# Nanobody variants against a Paenibacillus tail fiber assembly protein

Target, the Paenibacillus tail fiber assembly protein: MSKIGPKVYYRKTTGEVIYITSQVESPWAVETTKEQDMGFYPQLKGFDPEQVDVLKLEFDKYTEDFTRAKSYWVNPDTGKLEFAYVDTGESKPDYQAPLTEQVSDLKARQDSTEAALLALMDVTKA

Starting nanobody, numbered sequentially along the chain: QVQLQESGGGLVQPGGSLRLSCAASGSVSGIEYMGWYRQAPGKQREPVAISNYLGTTHYAEPVKGRFTISRDNAQNKVYLQMNSLKPEDTAVYYCWLTRGNLIGDSWGQGTQVTVSS

Modelled complex:
């Protein structure tokens, strides 16, 4: 069973998301090219291909972030997908890294701290 | 929202043929994949035939050479021509499609295909 994640098409200069392709789980899923997608989707027609970039996401990785967020963009300085989870009323949304990644990072740091503490407790010369 | 309506199921003898049809209506722009899944009693639903927006088709191994998927993008319809039917093809057949912008999968209600003497 092959899993193809969504592709996020966005404007290079602003990070504005134009279209997100569907994700697919099937034994025969085949990735489409940028040229094919830009010729098919009405939302992508009319863009110069040099003005548009694509960010490929892992299957199902950001589903909860997309559900919870008020808006999202691709930060043009980092090339990374970011989410605003709260509407602040400001002209620019308060974008941040996906909460899914932030929780994973915190858990990884907690596990490393626990492992380091256990190692220190086994070695009496810390 | 998109609505999917299947037709063409029924009872047929082994070796017979059926043609399933599925019409999509409502919000039908940007349909990426269309296809057919099936679910036999006591089994999980499995893919049978899929066509992407480029017209590329794929078939589950047990149905290759016997089933043909075709797609009418202008009318948002997909068909499954089923030839040389066998008792193991007995299942509920579901129409399926995907759309982007976080809409995801849509499923029909299913149509029964029974292959029996």
């Amino acid at each position: 069973m092959s899993k193809i994640g969504p592709k996020v098409y966005y404007r290079k200069t602003t990070g504005e998301v134009i279209y997100i392709t569907s994700q697919v789980e099937s034994p025969w899923a085949v990735e489409t090219t940028k040229e094919q997608d830009m010729g098919f989707y009405p939302q992508l027609k009319g863009f110069d291909p040099e003005q548009v970039d694509v960010l490929k996401l892992e299957f199902d990785k950001y589903t909860e972030d997309f559900t919870r967020a008020k808006s999202y963009w691709v930060n043009p300085d980092t090339g990374k997908l970011e989410f605003a989870y709260v509407d602040t009323g400001e002209s620019k949304p308060d974008y941040q890294a996906p909460l899914t990644e932030q929780v994973s990072d915190l858990k990884a740091r907690q596990d490393s701290t626990e492992a380091a503490l256990l190692a220190l407790m086994d070695v009496t010369k810390a | 929202q998109v609505q999917l309506q299947e037709s063409g199921g029924g009872l047929v003898q082994p070796g017979g043929s059926l043609r399933l049809s599925c019409a999509a209506s409502g919000s039908v722009s940007g349909i990426e994949y269309m296809g057919w899944y099936r679910q036999a009693p006591g089994k999980q639903r499995e893919p049978v035939a899929i066509s992407n927006y480029l017209g590329t088709t794929h078939y589950a191994e047990p149905v290759k050479g016997r089933f043909t998927i075709s797609r009418d993008n202008a009318q948002n319809k997909v068909y499954l021509q089923m030839n040389s039917l066998k008792p193991e093809d007995t299942a509920v057949y579901y129409c399926w499609l995907t759309r982007g912008n976080l809409i995801g999968d849509s499923w029909g209600q299913g149509t029964q295909v029974t292959v029996s003497s």

All structures and binding outcomes here are computed, and none has been tested by experiment.

## CDR3 and its neighbouring loops

Could N to I at position 101 boost the binder's affinity? This CDR3 asparagine rests against target Y19 and hydrogen-bonds with the backbone of target I20.

Prediction: No, it likely reduces binding. The isoleucine reaches target P6, I20 and Q23 and pairs backbones with I20 and T21, but binder L102 leaves I20. A branched side chain may force the loop to rearrange.

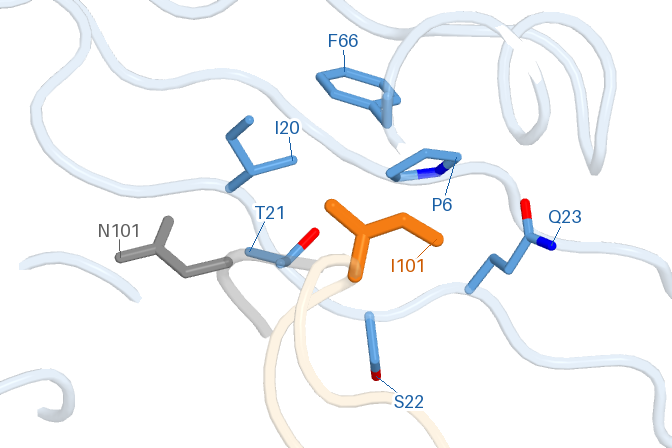
N to I at 101 near target P6, I20 and Q23, with the old side chain gray, the new one orange and target residues blue. Only one of the repeated predictions is pictured each time, with dashes for its possible hydrogen bonds; the text counts only contacts that most of the models share.

Were the binder to carry Y to R at position 53 and N to L at position 101, how would it fare? Y53, in CDR2, lies against target T32, Q36, F40 and Y41 and hydrogen-bonds to Q36 and D37; N101 meets target Y19 and I20.

Prediction: Likely far worse than the running best. No reliable pose emerges, so neither replacement can be singled out.

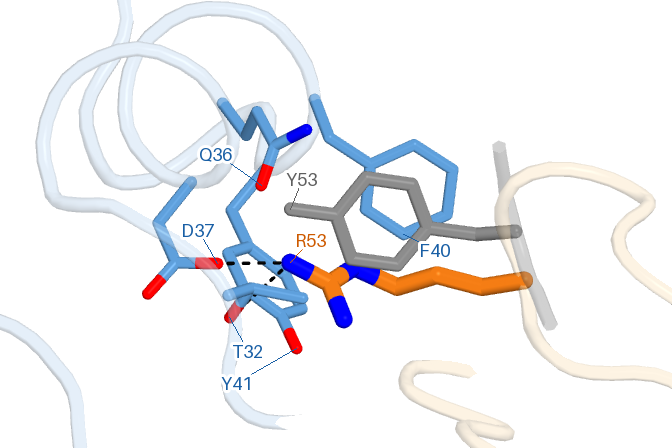
Y to R at 53, with target Q36, D37 and F40.

If Y to L at position 59 and G to E at position 100 were the only differences, would binding remain the same? Y59, in CDR2, grazes target W28, and the backbone of G100 hydrogen-bonds to target Y19.

Prediction: No, it would decrease. The leucine stays peripheral, and the glutamate hydrogen-bonds to target Y19 and Q43. Binder E32, however, loses contacts with target S22 and Y41, which may outweigh that gain.

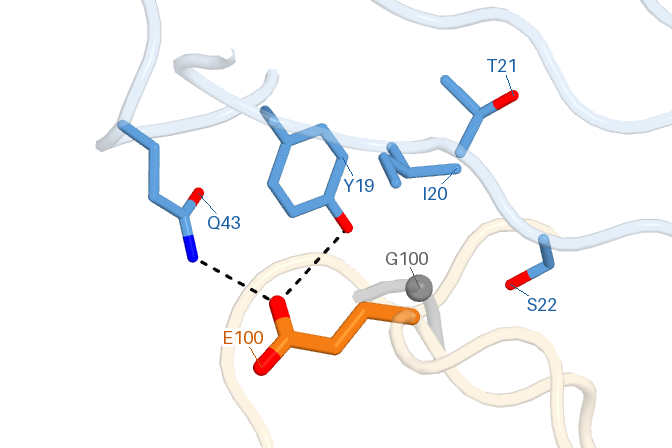
G to E at 100, with target Y19 and Q43.

Could V in place of N at position 101, beside target Y19 and I20, strengthen binding?

Prediction: No, it likely reduces binding greatly, and no dependable pose is found. Valine branches next to the backbone and may restrict the shape this loop needs.

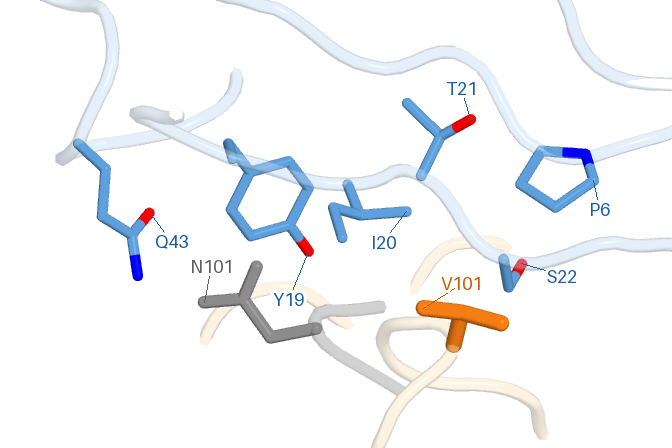
N to V at 101, with target Y19, I20 and S22.

How would the binder fare with E to N at position 32 and G to M at position 100? E32, in CDR1, packs and hydrogen-bonds against target S22 and Y41, while G100 bonds to target Y19.

Prediction: Likely far worse. Both new residues only skim the target, and binder N101 loses its backbone pairing with target I20. The shorter asparagine may fall short of its partners, or the methionine may crowd the loop.

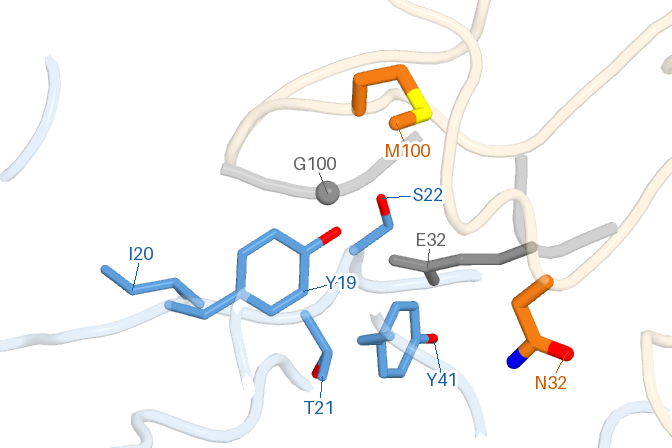
E to N at 32 and G to M at 100, with target Y19, S22 and Y41.

## The flanks of CDR3 and the surface from target V24 to V30

If R to T at position 99 were the only difference, would binding remain the same? This CDR3 arginine hardly meets target S22.

Prediction: No, it would increase, and this variant becomes the running best. The threonine is just as distant, so contacts do not explain the gain.

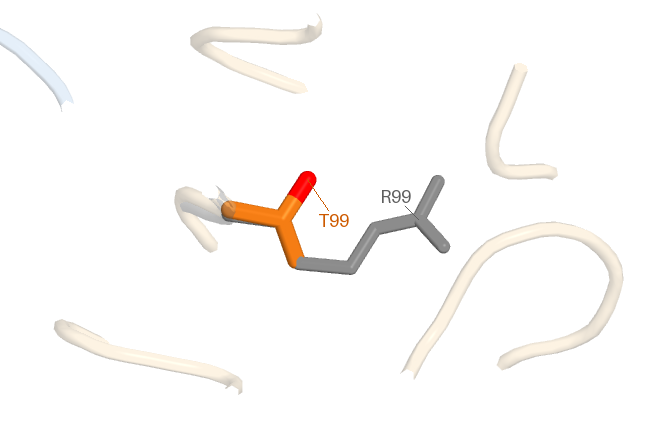
R to T at 99, with no target residue near enough to draw.

Could Y to F at position 33, with N to T at position 101, boost affinity? Y33, in CDR1, covers target V24 and hydrogen-bonds to the backbone of target V30; N101 adjoins target Y19 and I20.

Prediction: No, binding likely falls sharply, with no trustworthy pose. Phenylalanine lacks the hydroxyl, but threonine shares valine's branched shape and might be sufficient cause.

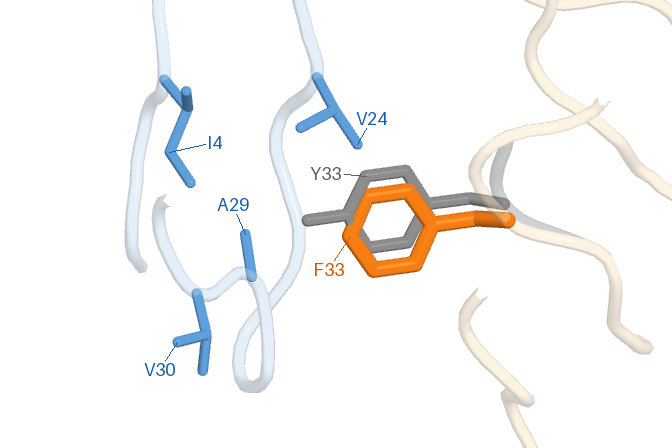
Y to F at 33, with target V24 and V30.

Were the binder to carry I to M at position 50 and D to R at position 105, how would it compare? I50, in CDR2, leans on target W28, and D105, in CDR3, brushes target Q23.

Prediction: Likely better, and both replacements join the running best. The methionine keeps the W28 contact, while the arginine hydrogen-bonds to the backbone of target E25. Methionine's flexibility may suit the broad ring, and arginine's reach and charge may suit an acidic neighbourhood; their shares are unknown.

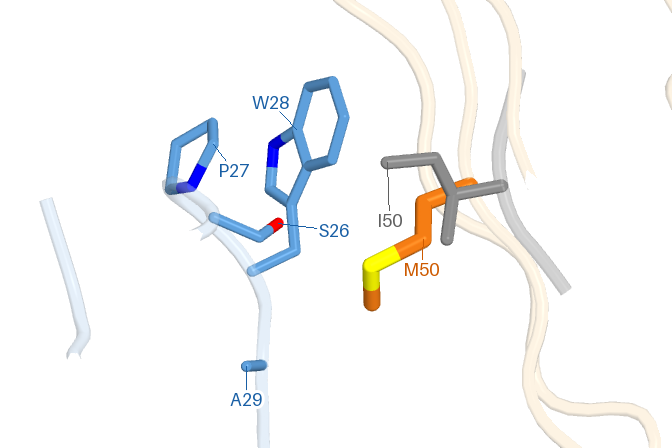
I to M at 50, with target P27 and W28.

## The target's helical patch and Y19

If Y to R at position 53 and G to F at position 100 were the only differences, would binding hold steady? Y53 sits against target Q36, D37 and F40, and G100 bonds to target Y19.

Prediction: No, it would drop steeply. The pose shifts, leaving the arginine on target F40 and the phenylalanine on target I20. Binder E32 and Y33 lose hydrogen bonds to target S22 and V30, suggesting that the new bulk displaces the loops.

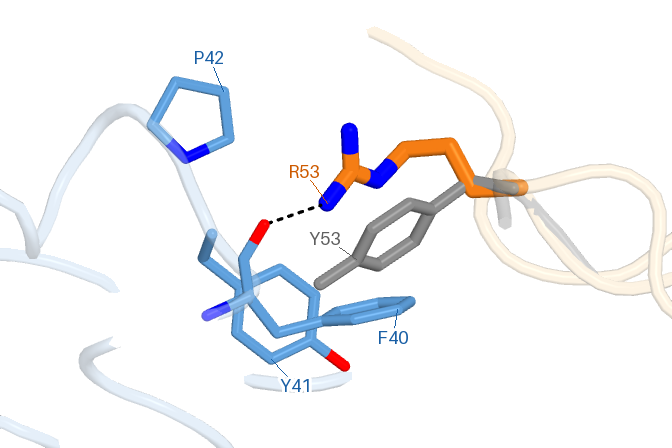
Y to R at 53, with target F40, Y41 and P42.

Could Y to I at position 33 and L to Y at position 54 improve binding? Y33 contacts target V24 and V30, and L54, in CDR2, rests on target Q36.

Prediction: No, it likely weakens greatly. The isoleucine keeps V24 but cannot bond to V30. The new tyrosine hydrogen-bonds to the Q36 backbone as binder Y53 loses that bond, and binder W96 leaves V24. Poorer packing around V24 may contribute.

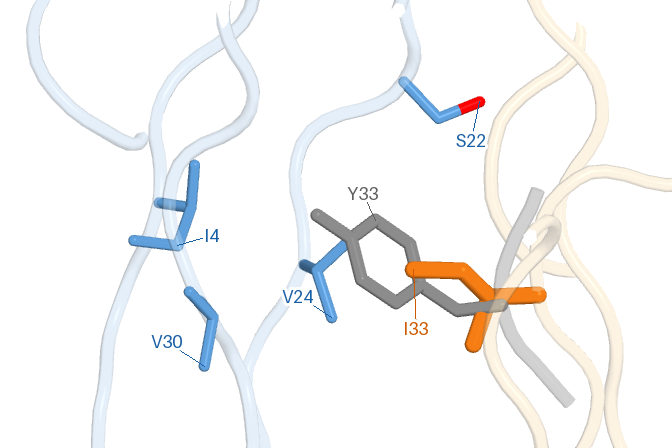
Y to I at 33, with target V24 and V30.

How would Y to T at position 53 with G to W at position 100 compare with the running best? Y53 spans the patch around target Q36 and F40, and G100 meets target Y19.

Prediction: Likely far worse. The threonine keeps only F40. The tryptophan lies against Y19, but binder N101 loses its pairing with target I20 and binder L102 leaves target Y72, suggesting a dislodged CDR3.

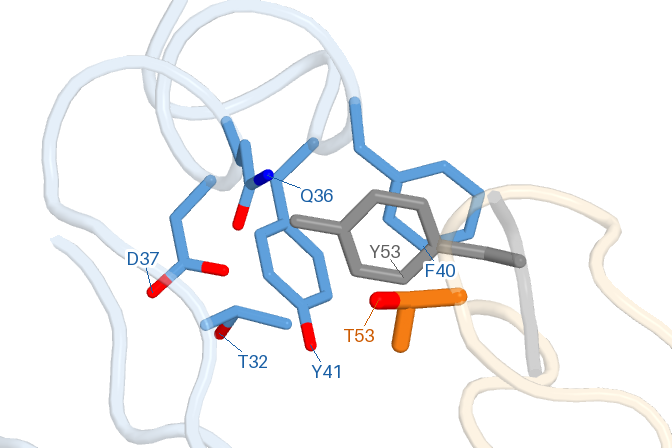
Y to T at 53, with target Q36, D37 and F40.

If Y to T at position 53 came instead with Y to F at position 59, would binding remain the same? Y53 has its broad contacts around target Q36, while Y59 skirts target W28.

Prediction: Yes, about the same, and the running best stands. The threonine again holds only F40, and the phenylalanine stays marginal. Y53 thus seems more replaceable than its contacts suggest, which points to the tryptophan as the previous variant's main problem.

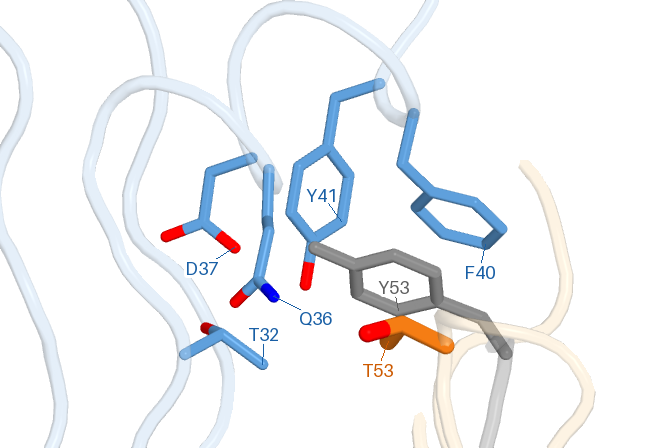
Y to T at 53, with target T32, Q36 and F40.

Could G to V at position 100, whose backbone bonds to target Y19, raise affinity on its own?

Prediction: No, it likely lowers it greatly. The valine contacts Y19, but its backbone bond is gone and binder N101 no longer rests there. Every variant replacing G100 has fared worse, suggesting that the loop needs glycine's small size or backbone freedom.

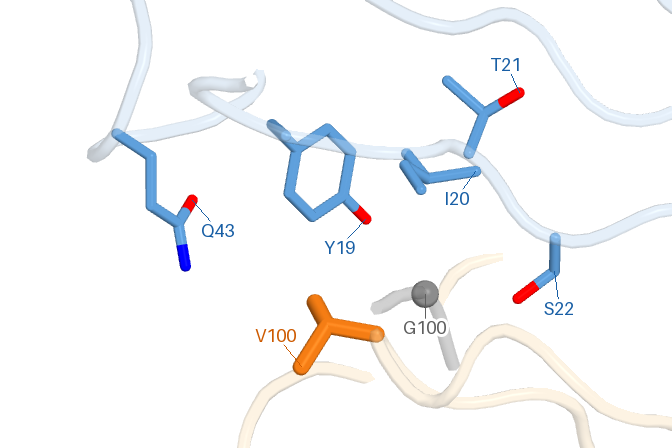
G to V at 100, with target Y19 and S22.

## The CDR3 backbone and the face around target W28

Were the binder to carry T to V at position 99 and N to G at position 101, how would it fare? T99 scarcely reaches target S22, and N101 engages target Y19 and I20.

Prediction: Likely better, and both replacements enter the running best. The backbones of binder V99 and G100 now hydrogen-bond to S22, while G101 takes over the bond to Y19 and keeps the I20 pairing. A second glycine may let the loop settle closer, though the valine could also contribute.

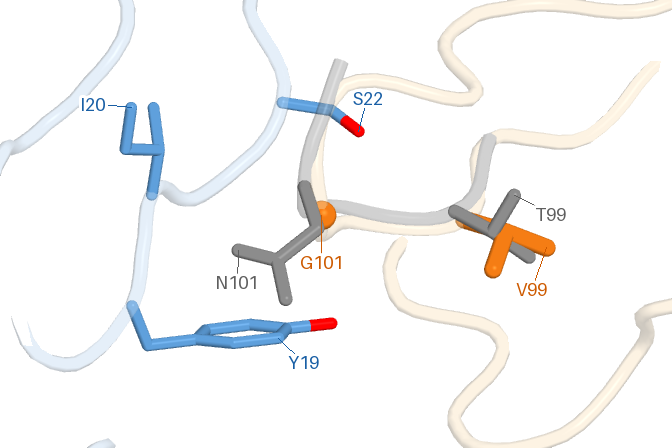
N to G at 101 and T to V at 99, with target Y19, I20 and S22.

If H to F at position 58 were the only difference, would binding stay level? This CDR2 histidine lies against target W28.

Prediction: Yes, roughly, so the histidine stays. Phenylalanine makes the same contact, and either flat ring seems adequate.

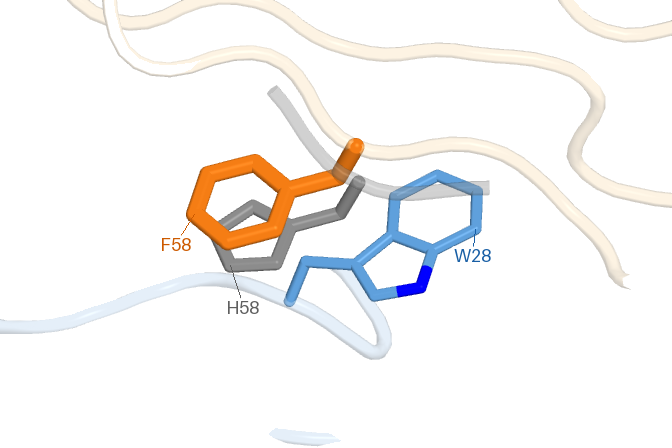
H to F at 58, with target W28.

Could Y to Q at position 53 and L to D at position 102 boost affinity? Y53 contacts target T32, Q36, D37 and F40; L102, in CDR3, nestles among target I20, F66 and Y72.

Prediction: No, binding likely falls a long way. The glutamine touches target F40 and hydrogen-bonds to target Y41, while the aspartate abandons the leucine's site. Since position 53 has tolerated threonine, placing a charge at that hydrophobic site is the likelier cause.

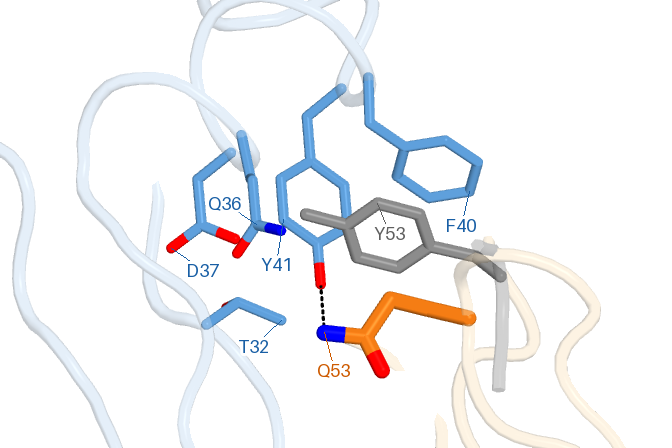
Y to Q at 53, with target F40 and Y41.

How would the binder fare with Y to S at position 59, at the fringe of target W28?

Prediction: Likely on par with the running best, which is kept. Serine is equally remote, so side-chain size appears to matter little here.

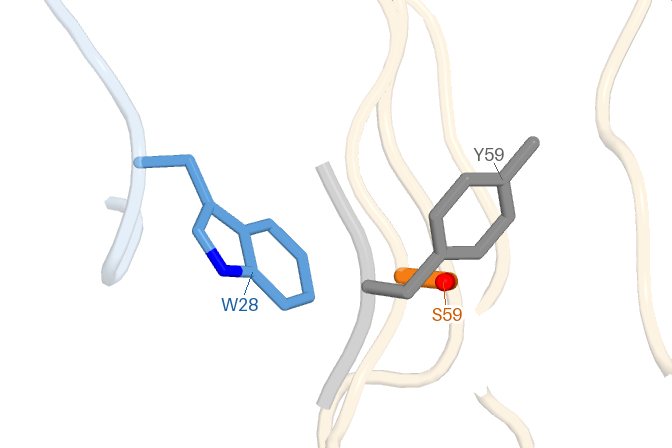
Y to S at 59, with target W28.

## What the target wants

The overall best carries M50, V99, G101 and R105, and is predicted to bind far better than the starting nanobody.

Final sequence: QVQLQESGGGLVQPGGSLRLSCAASGSVSGIEYMGWYRQAPGKQREPVAMSNYLGTTHYAEPVKGRFTISRDNAQNKVYLQMNSLKPEDTAVYYCWLTVGGLIGRSWGQGTQVTVSS

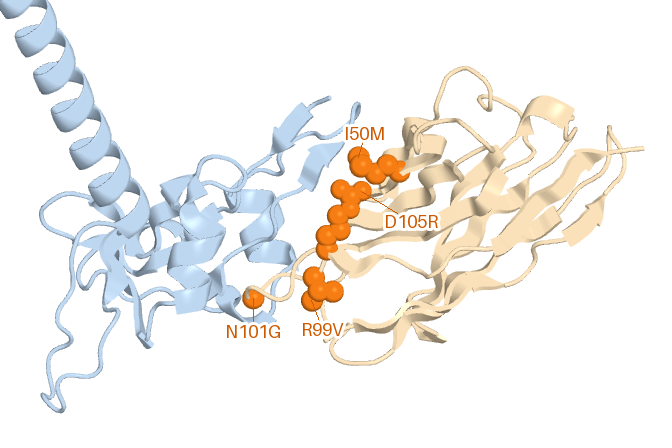
The final complex, with the target pale blue, the binder pale orange and changed side chains as orange spheres.

The predictions favor a CDR3 that meets target Y19, I20 and S22 through its backbone, with a small uncharged residue at 99 and glycines at 100 and 101. They favor hydrophobic L102 against target I20, F66 and Y72, and a design pairing R105, beside target E25, with M50, on target W28. Binder P47, A60 and a ring at 58 also cover W28.

In CDR1, the favored designs retain E32 for target S22 and Y41, and Y33 for target V24 and V30, although neither was replaced alone. Binder Y53 fills the helical patch but can yield to threonine in at least one setting, and position 59 appears permissive. The predictions argue against any side chain at 100, branched ones at 101 and, less certainly, a negative charge at 102.